# Mutating a nanobody against ribosomal protein uS17

The target is bacterial small ribosomal subunit protein uS17.

Target sequence: MSSPDREISRSRPVEEQVKTTGNREFVGVVTSDKMSKTIVVQVSTKKLHPLYKKYVARSKKYKAHDEKNDAHIGDTVRIQECRPVSKDKCWRLIEIVARAK

Starting nanobody, numbered sequentially rather than by an antibody scheme: QVQLVESGGGLVQPGGSLRLSCAASGFTMRISLVSWVRQAPGEGFEWVSSIQGIIIFDDGDSAKGRFTTSRDDAKNTLYLQMSNLQPEDTGVYYCATEQVDDDGDSKESWGQGTQVTVSS

Predicted starting complex, target first:
């Protein structure tokens, strides 16, 4: 009953979404690892709601390069903006923050 | 088909506690952004918290630290532990998820809500 609550309760919001040295970094969760060397990462951030004038969480998906096929669905990862690796891929995996398993 | 079913609401006295549950089917909660949202009688919706993976987002001012959001991945269920409840916490509590497709378009799915009533 209480064990799953401990895992989630220990988590902290990730506030930093922009690196001051030019290349943006995001933290998100892998939602797809079906493609070779490519992961889809869903990043959620607090954004000011235009009608309510309050911050709410919103999501966007990004394709990121994973050269070693290291990240898998459910993993929390950090991705960094880079020059396009392919048509739709201008992010790369730089860190696996937490594995799902 | 995405489904969300809230439960655990009820009538409590001020200072009481409740744990709300939101059982999900048709998607994996761990990889999705899942939220608690509430609506007081006669008012608009108020975002309470969200969770995705190990990351919790909340509006610390609205609940003043009295609410804790958690998730059980094995049960695919979201929880809201509410403590020291006050009359202003009265309302319908909804579980909602944002489904983002490959084109970047999003769709929200909502449960039917569970009533929380805090009265002296």
């Amino acid at each position: 009953m209480s064990s799953p609550d401990r895992e989630i309760s220990r988590s902290r919001p990730v506030e930093e979404q922009v690196k001051t040295t030019g290349n943006r970094e995001f933290v998100g969760v892998v939602t797809s690892d079906k493609m070779s060397k490519t992961i889809v990462v869903q990043v959620s951030t607090k954004k000011l709601h235009p009608l309510y004038k309050k911050y709410v969480a919103r999501s966007k998906k990004y394709k990121a390069h994973d050269e070693k096929n290291d990240a898998h669905i459910g993993d929390t990862v950090r991705i960094q903006e880079c020059r396009p690796v392919s048509k739709d891929k201008c992010w790369r995996l730089i860190e696996i923050v937490a594995r799902a398993k | 088909q995405v489904q969300l079913v809230e439960s655990g609401g009820g009538l409590v006295q001020p200072g009481g506690s409740l744990r709300l549950s939101c059982a999900a089917s048709g998607f994996t909660m761990r990889i999705s952004l899942v939220s608690w949202v509430r609506q007081a009688p006669g008012e608009g919706f108020e975002w309470v918290s969200s969770i995705q993976g190990i990351i919790i987002f909340d509006d610390g001012d609205s609940a003043k630290g009295r609410f804790t959001t958690s998730r059980d991945d094995a049960k695919n269920t979201l929880y809201l532990q509410m403590s020291n409840l006050q009359p202003e916490d009265t309302g319908v509590y909804y579980c909602a998820t944002e489904q983002v497709d490959d084109d970047g378009d999003s769709k929200e799915s909502w449960g039917q809500g569970t009533q929380v009533t805090v009265s002296s």

All structures and binding effects described here are computed, and none is measured.

## Round 1: Arg30Lys + Gly53Asp

In the nanobody's CDR1, Arg30 hydrogen-bonds to the backbone of target Gly74 and rests against target Ala100. Gly53, in CDR2, only grazes target Val29 and Thr76.

The pair is predicted to be severely damaging, so the starting design remains the parent sequence. The variant cannot be placed reliably on the target. A carboxylate may fit poorly beside the nonpolar target Val29, but the two mutations cannot be judged separately.

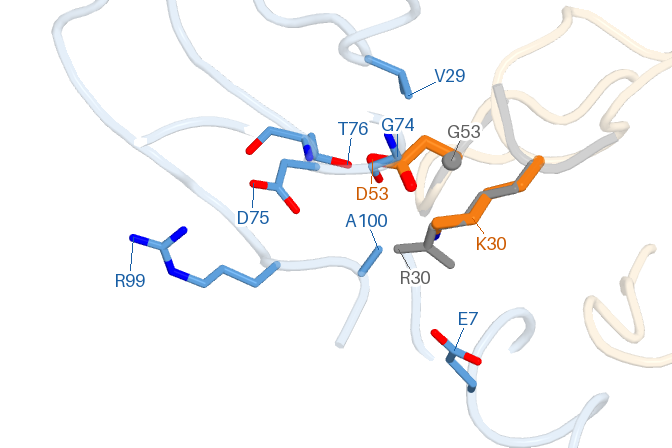
Arg30Lys + Gly53Asp, laid onto the earlier pose near target Val29, Gly74, Thr76 and Ala100, with old side chains gray, new ones orange and target residues blue. These views use one predicted model apiece and draw its polar contacts as dashes; only those that persist from model to model count as bonds in the text.

## Round 2: Ile51Met

Ile51, in CDR2, makes no lasting contact with the target.

Predicted affinity is about the same, and the parent sequence is kept. Methionine also stays off the target, so this exchange of hydrophobic side chains probably matters little to the interface.

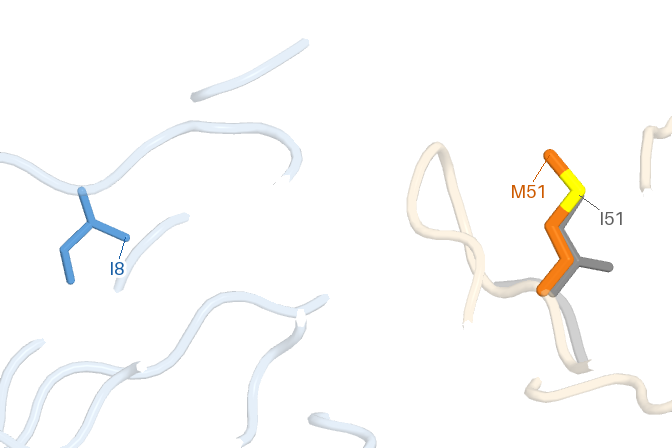
Ile51Met, shown with target Ile8.

## Round 3: Glu108Ile

Glu108 lies in CDR3 and has no steady partner on the target in the starting design.

The mutation is predicted to be tolerated, without gain, and is not adopted. Isoleucine finds no partner either, which suggests that this charge is dispensable here.

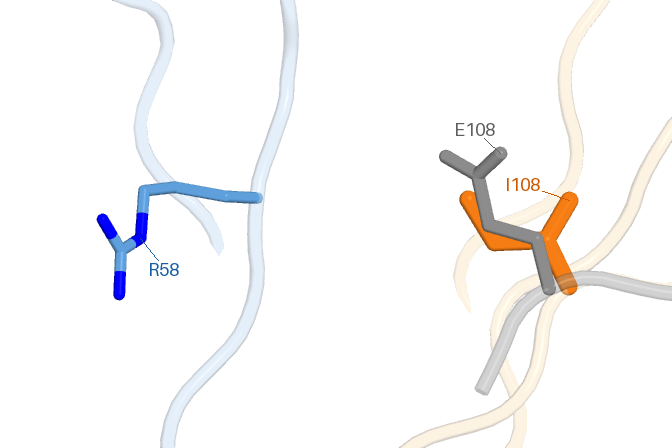
Glu108Ile, shown with target Arg58.

## Round 4: Ile55Val

Ile55, in CDR2, lies against Val27 on a target strand.

The variant ranks about level with the parent sequence, which stays. Valine loses that contact and merely brushes target Ile8, while binder Ile31 loses touch with target Ile73. Neither contact appears essential.

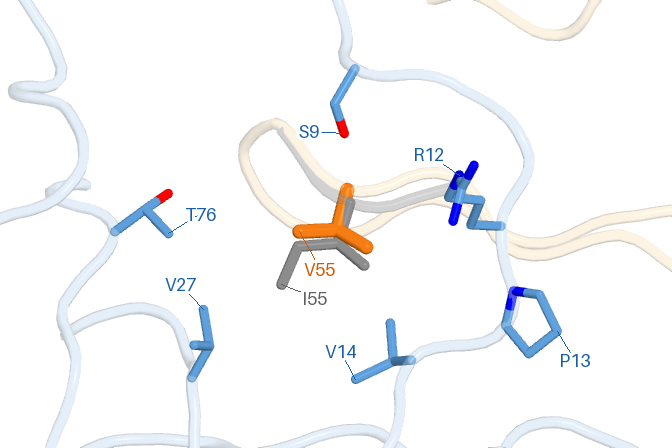
Ile55Val, with target Pro13, Val27 and Thr76 among the residues drawn.

## Round 5: Leu33Trp + Ile54Lys

Leu33 in CDR1 sits against target Ala57 and Arg58, and Ile54 in CDR2 against target Thr76.

The calculation strongly disfavors the pair, and it is dropped. No dependable binding arrangement emerges. Tryptophan may be too bulky for the leucine site, or lysine's charge may disrupt a nonpolar contact.

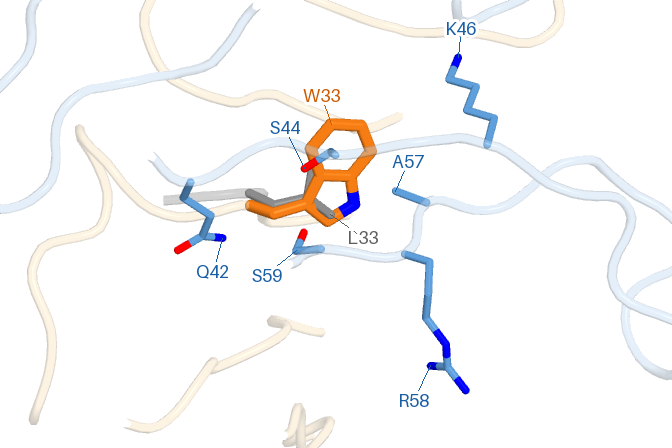
Leu33Trp, with target Ser44, Ala57 and Arg58 among its neighbors.

## Round 6: Ile55Tyr + Val100Glu

Ile55 contacts target Val27. Val100, in CDR3, nestles against target Gln42 and Lys61, and its backbone hydrogen-bonds to that lysine.

Predicted affinity decreases sharply, leaving the parent sequence in place. The model cannot settle on a pose. Glutamate might seem a natural partner for target Lys61, but it could sacrifice valine's nonpolar fit. The larger tyrosine could equally be responsible.

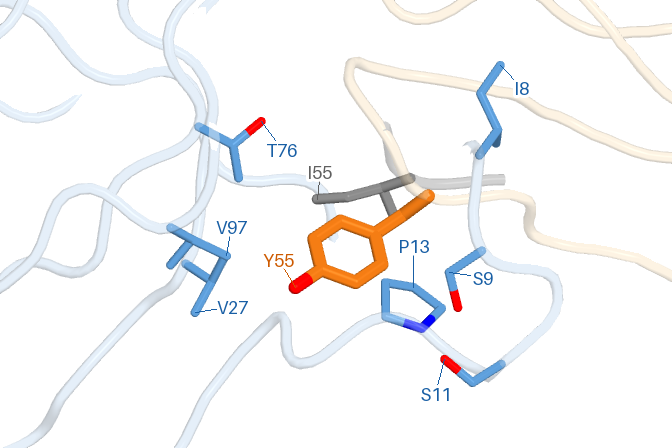
Ile55Tyr, with target Val27, Thr76 and Val97 among the residues drawn.

## Round 7: Gln52Arg

Gln52, in CDR2, touches target Val29 and Gln42 and hydrogen-bonds to target Ser44 and the backbone of target Gln42.

This mutation is expected to reduce affinity and is discarded. Its placement on the target is uncertain. Glutamine's amide both donates and accepts hydrogen bonds, whereas arginine is longer, charged and only a donor, so it probably cannot reproduce the fit.

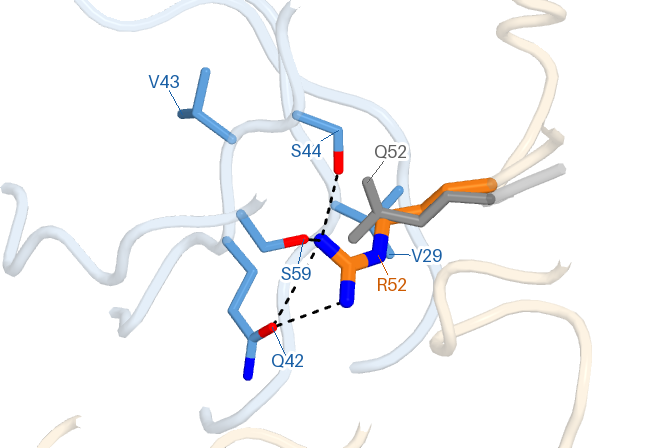
Gln52Arg, shown with target Val29, Gln42 and Ser44.

## Round 8: Gly104Asn

Gly104, in CDR3, has no side chain and no persistent target contact.

The mutation is predicted to be advantageous and enters the parent sequence. Asparagine leans on target Lys60 and hydrogen-bonds to the backbone of target Lys61. Its short amide likely helps by reaching an available backbone group at the strand's edge.

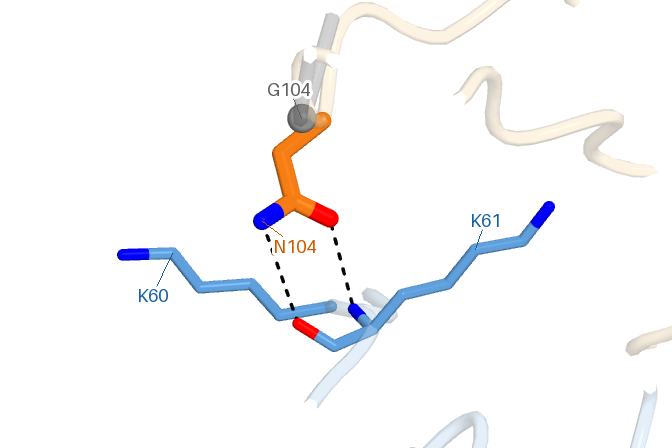
Gly104Asn, shown with target Lys60 and Lys61.

## Round 9: Arg30Trp + Phe57Thr

Arg30 contacts target Gly74 and Ala100. Phe57, in CDR2, now lies against target Ser44 and Lys46.

The variant ranks lower and is set aside. Tryptophan keeps the hydrogen bond to target Gly74 and rests on that residue, though it loses target Ala100. Threonine makes no lasting contact, and the nanobody repositions. Losing the broad phenyl ring is a plausible cause, but neither mutation is tested alone.

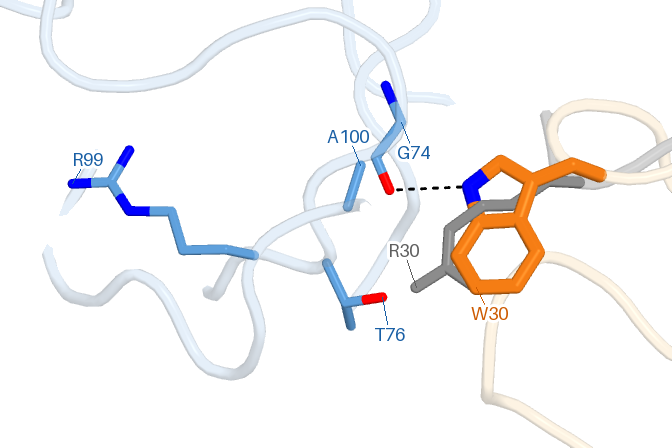
Arg30Trp, shown with target Gly74, Thr76, Arg99 and Ala100.

## Round 10: Arg30Leu + Asp58Thr

Arg30 hydrogen-bonds to target Gly74 and touches target Ala100. Asp58, in CDR2, bonds through its backbone to target Lys46.

Predicted affinity hardly moves, and the parent sequence stands. Leucine lies against target Gly74 without the hydrogen bond, while threonine preserves the backbone bond to target Lys46. Arginine thus seems replaceable, at least in this combination.

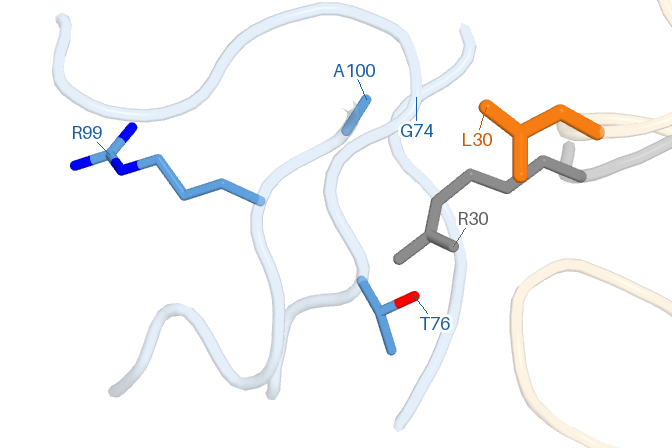
Arg30Leu, shown with target Gly74, Thr76, Arg99 and Ala100.

## Round 11: Met29Ile + Asn104Asp

Met29, in CDR1, has no steady target contact. Asn104 touches target Lys60 and bonds to the backbone of target Lys61.

The pair is disfavored by the calculation and is not kept. Isoleucine stays off the target, and aspartate only skims the two lysines despite its complementary charge. Unlike asparagine, its side chain cannot donate a hydrogen bond, which may explain the loss. An indirect effect of Met29Ile remains possible.

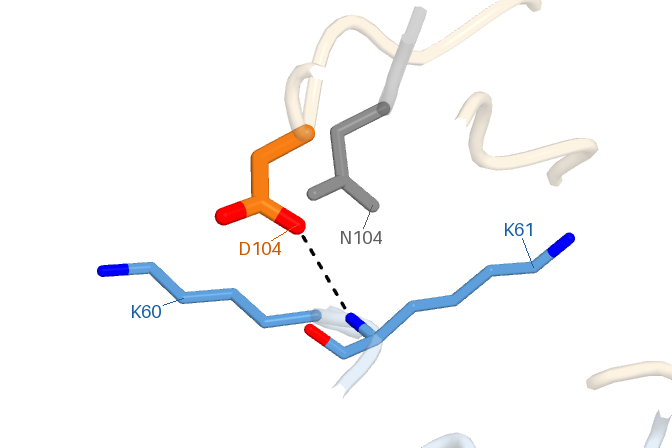
Asn104Asp, shown with target Lys60 and Lys61.

## Round 12: Gln52Leu

Gln52 rests on target Val29 and hydrogen-bonds to target Ser44 and the backbone of target Gln42.

Predicted affinity decreases, so glutamine stays. Leucine fits against target Val29, Gln42, Val43 and Ser44 but forms neither hydrogen bond. Binder Arg30 also loses target Gly74 and Ala100, and binder Ile31 loses target Val29. Together with round 7, this suggests that the site prefers a neutral, polar side chain.

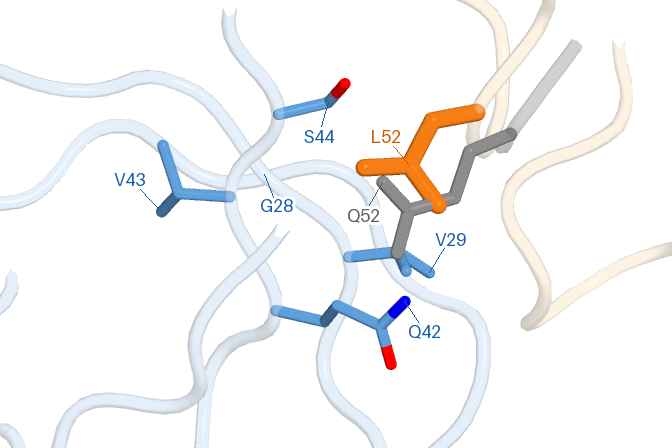
Gln52Leu, shown with target Val29, Gln42, Val43 and Ser44.

## Round 13: Leu33Asn + Phe57Gln

Leu33 now contacts target Ser44, Ala57 and Arg58, while Phe57 covers target Ser44 and Lys46.

The pair is predicted to be damaging and is dropped. Asparagine touches target Ser44 and hydrogen-bonds to it and to target Ser59, but glutamine scarcely reaches the target. The nanobody moves, losing Arg30's bond to target Gly74 and a salt bridge that binder Glu108 makes to target Arg58 in the parent sequence. The new polar bonds apparently fail to repay the lost hydrophobic packing.

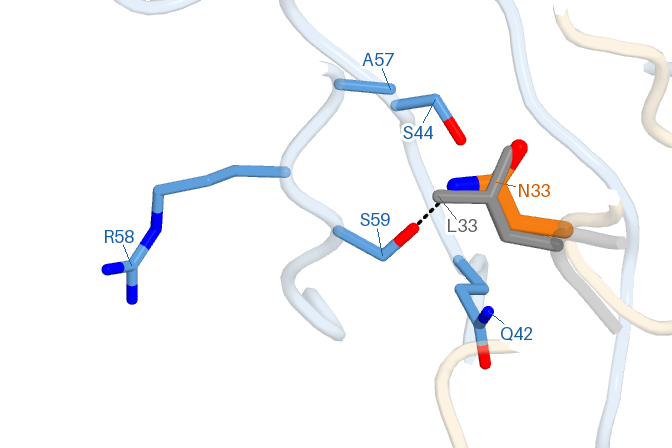
Leu33Asn, shown with target Ser44, Ala57, Arg58 and Ser59.

## Round 14: Asp58Asn

Asp58 uses its backbone to hydrogen-bond to target Lys46.

The calculation is essentially indifferent, and the parent sequence is unchanged. Asparagine retains the bond, as threonine does in round 10. A main-chain interaction would explain why side-chain charge matters so little.

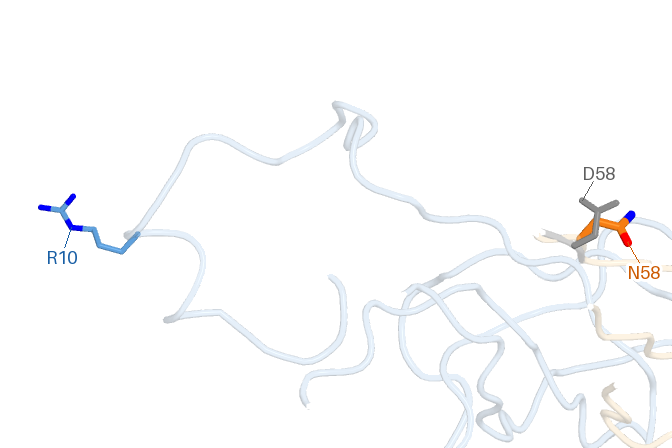
Asp58Asn, shown with target Arg10.

## Round 15: Arg30Gln + Asn104Tyr

Arg30 engages target Gly74 and Ala100, and Asn104 engages target Lys60 and Lys61.

This combination is expected to reduce affinity and is not carried forward. Glutamine touches target Gly74 and keeps the hydrogen bond, though it loses target Ala100. Tyrosine finds no steady contact, while framework Trp47 gains one with target Ala57. The loss of asparagine's bond is the likelier cause given round 8, although Arg30Gln may contribute.

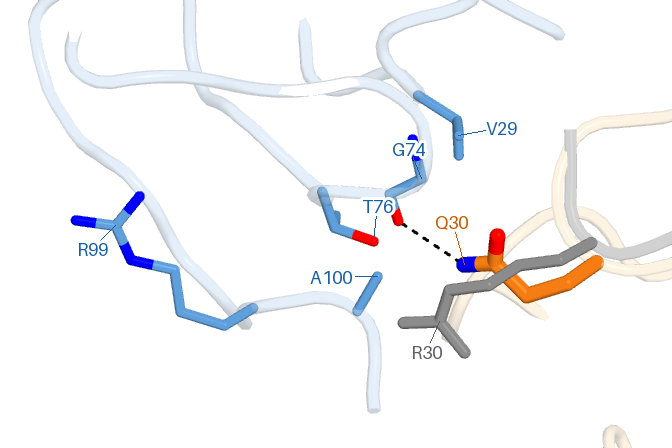
Arg30Gln, with target Val29, Gly74 and Ala100 among the residues drawn.

## Round 16: Ser32Asn + Ser35Arg

Neither of these CDR1 serines makes a lasting target contact.

The pair is favored by the calculation, and both mutations join the parent sequence. Asn32 lightly touches target Gln42. Arg35 hydrogen-bonds to the backbone of target Ala57 but comes close to the like charge of target Arg58. Framework Trp47 trades target Lys46 for target Tyr52. The new bond may outweigh the repulsion, but the gain cannot be assigned to either mutation.

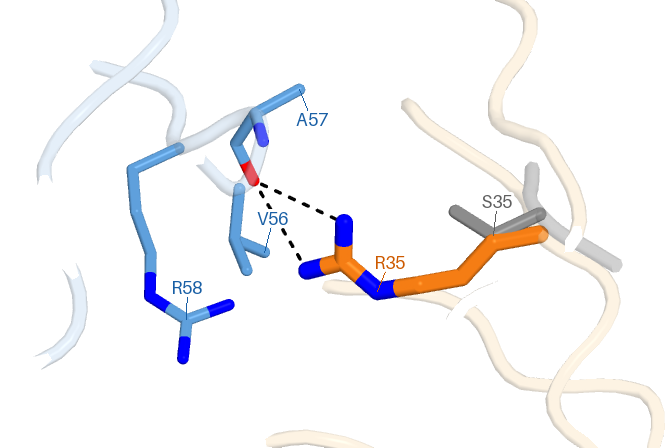
Ser35Arg, shown with target Val56, Ala57 and Arg58.

## Round 17: Ser50Gly

Ser50, in CDR2, makes only glancing contact with target Ala57.

Predicted affinity increases, and this variant becomes the parent sequence. Glycine has no steady target contact, but the nanobody resettles, bringing its Trp47 against target Lys46, Tyr55 and Ala57. Binder Arg35 loses both its hydrogen bond and its closeness to target Arg58, which binder Leu33 also releases. Removing the serine side chain probably makes room for better tryptophan packing, and relief of charge repulsion may help.

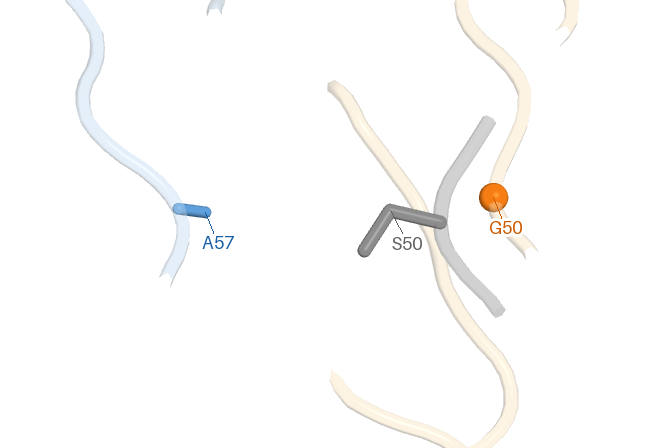
Ser50Gly, shown with target Ala57.

## The final design

The best design overall carries Ser32Asn + Ser35Arg + Ser50Gly + Gly104Asn. It ranks far higher than the starting nanobody, and its interface is predicted with confidence.

Final sequence: QVQLVESGGGLVQPGGSLRLSCAASGFTMRINLVRWVRQAPGEGFEWVSGIQGIIIFDDGDSAKGRFTTSRDDAKNTLYLQMSNLQPEDTGVYYCATEQVDDDNDSKESWGQGTQVTVSS

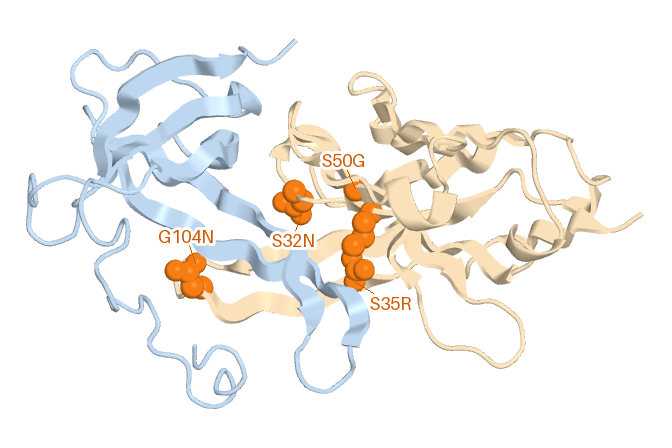
The final complex, with the target pale blue, the nanobody pale orange and side chains that differ from the start as orange spheres.

## What this target wants from a binder

The predictions favor hydrophobic side chains laid across the target's strands. In the final design, binder Trp47 covers target Lys46 and Tyr55 through Ala57, apparently helped by glycine at binder position 50. Binder Leu33 and Phe57 meet target Ser44, while binder Ile54 and Ile55 lie against target Thr76.

They also favor neutral amides that reach the target's backbone: binder Gln52 at target Gln42, and binder Asn104 at target Lys61. Binder Glu98, Val100 and Asp102 complete the hold on target Arg58 through Lys61, using hydrogen bonds, nonpolar contact and a salt bridge. Binder positions 51, 58 and 108 accept the substitutions tried, as do valine at 55 and, in one pairing, leucine at 30.

The clearest changes to avoid are arginine or leucine at binder position 52. Evidence from paired mutations also argues, less firmly, against polar replacements at 33 and 57, bulky aromatics at 33, 55 and 104, and new charges at 53, 54, 100 and 104. Even beside the target's lysines, the calculation appears to favor good fit and backbone hydrogen bonds over simply adding opposite charge.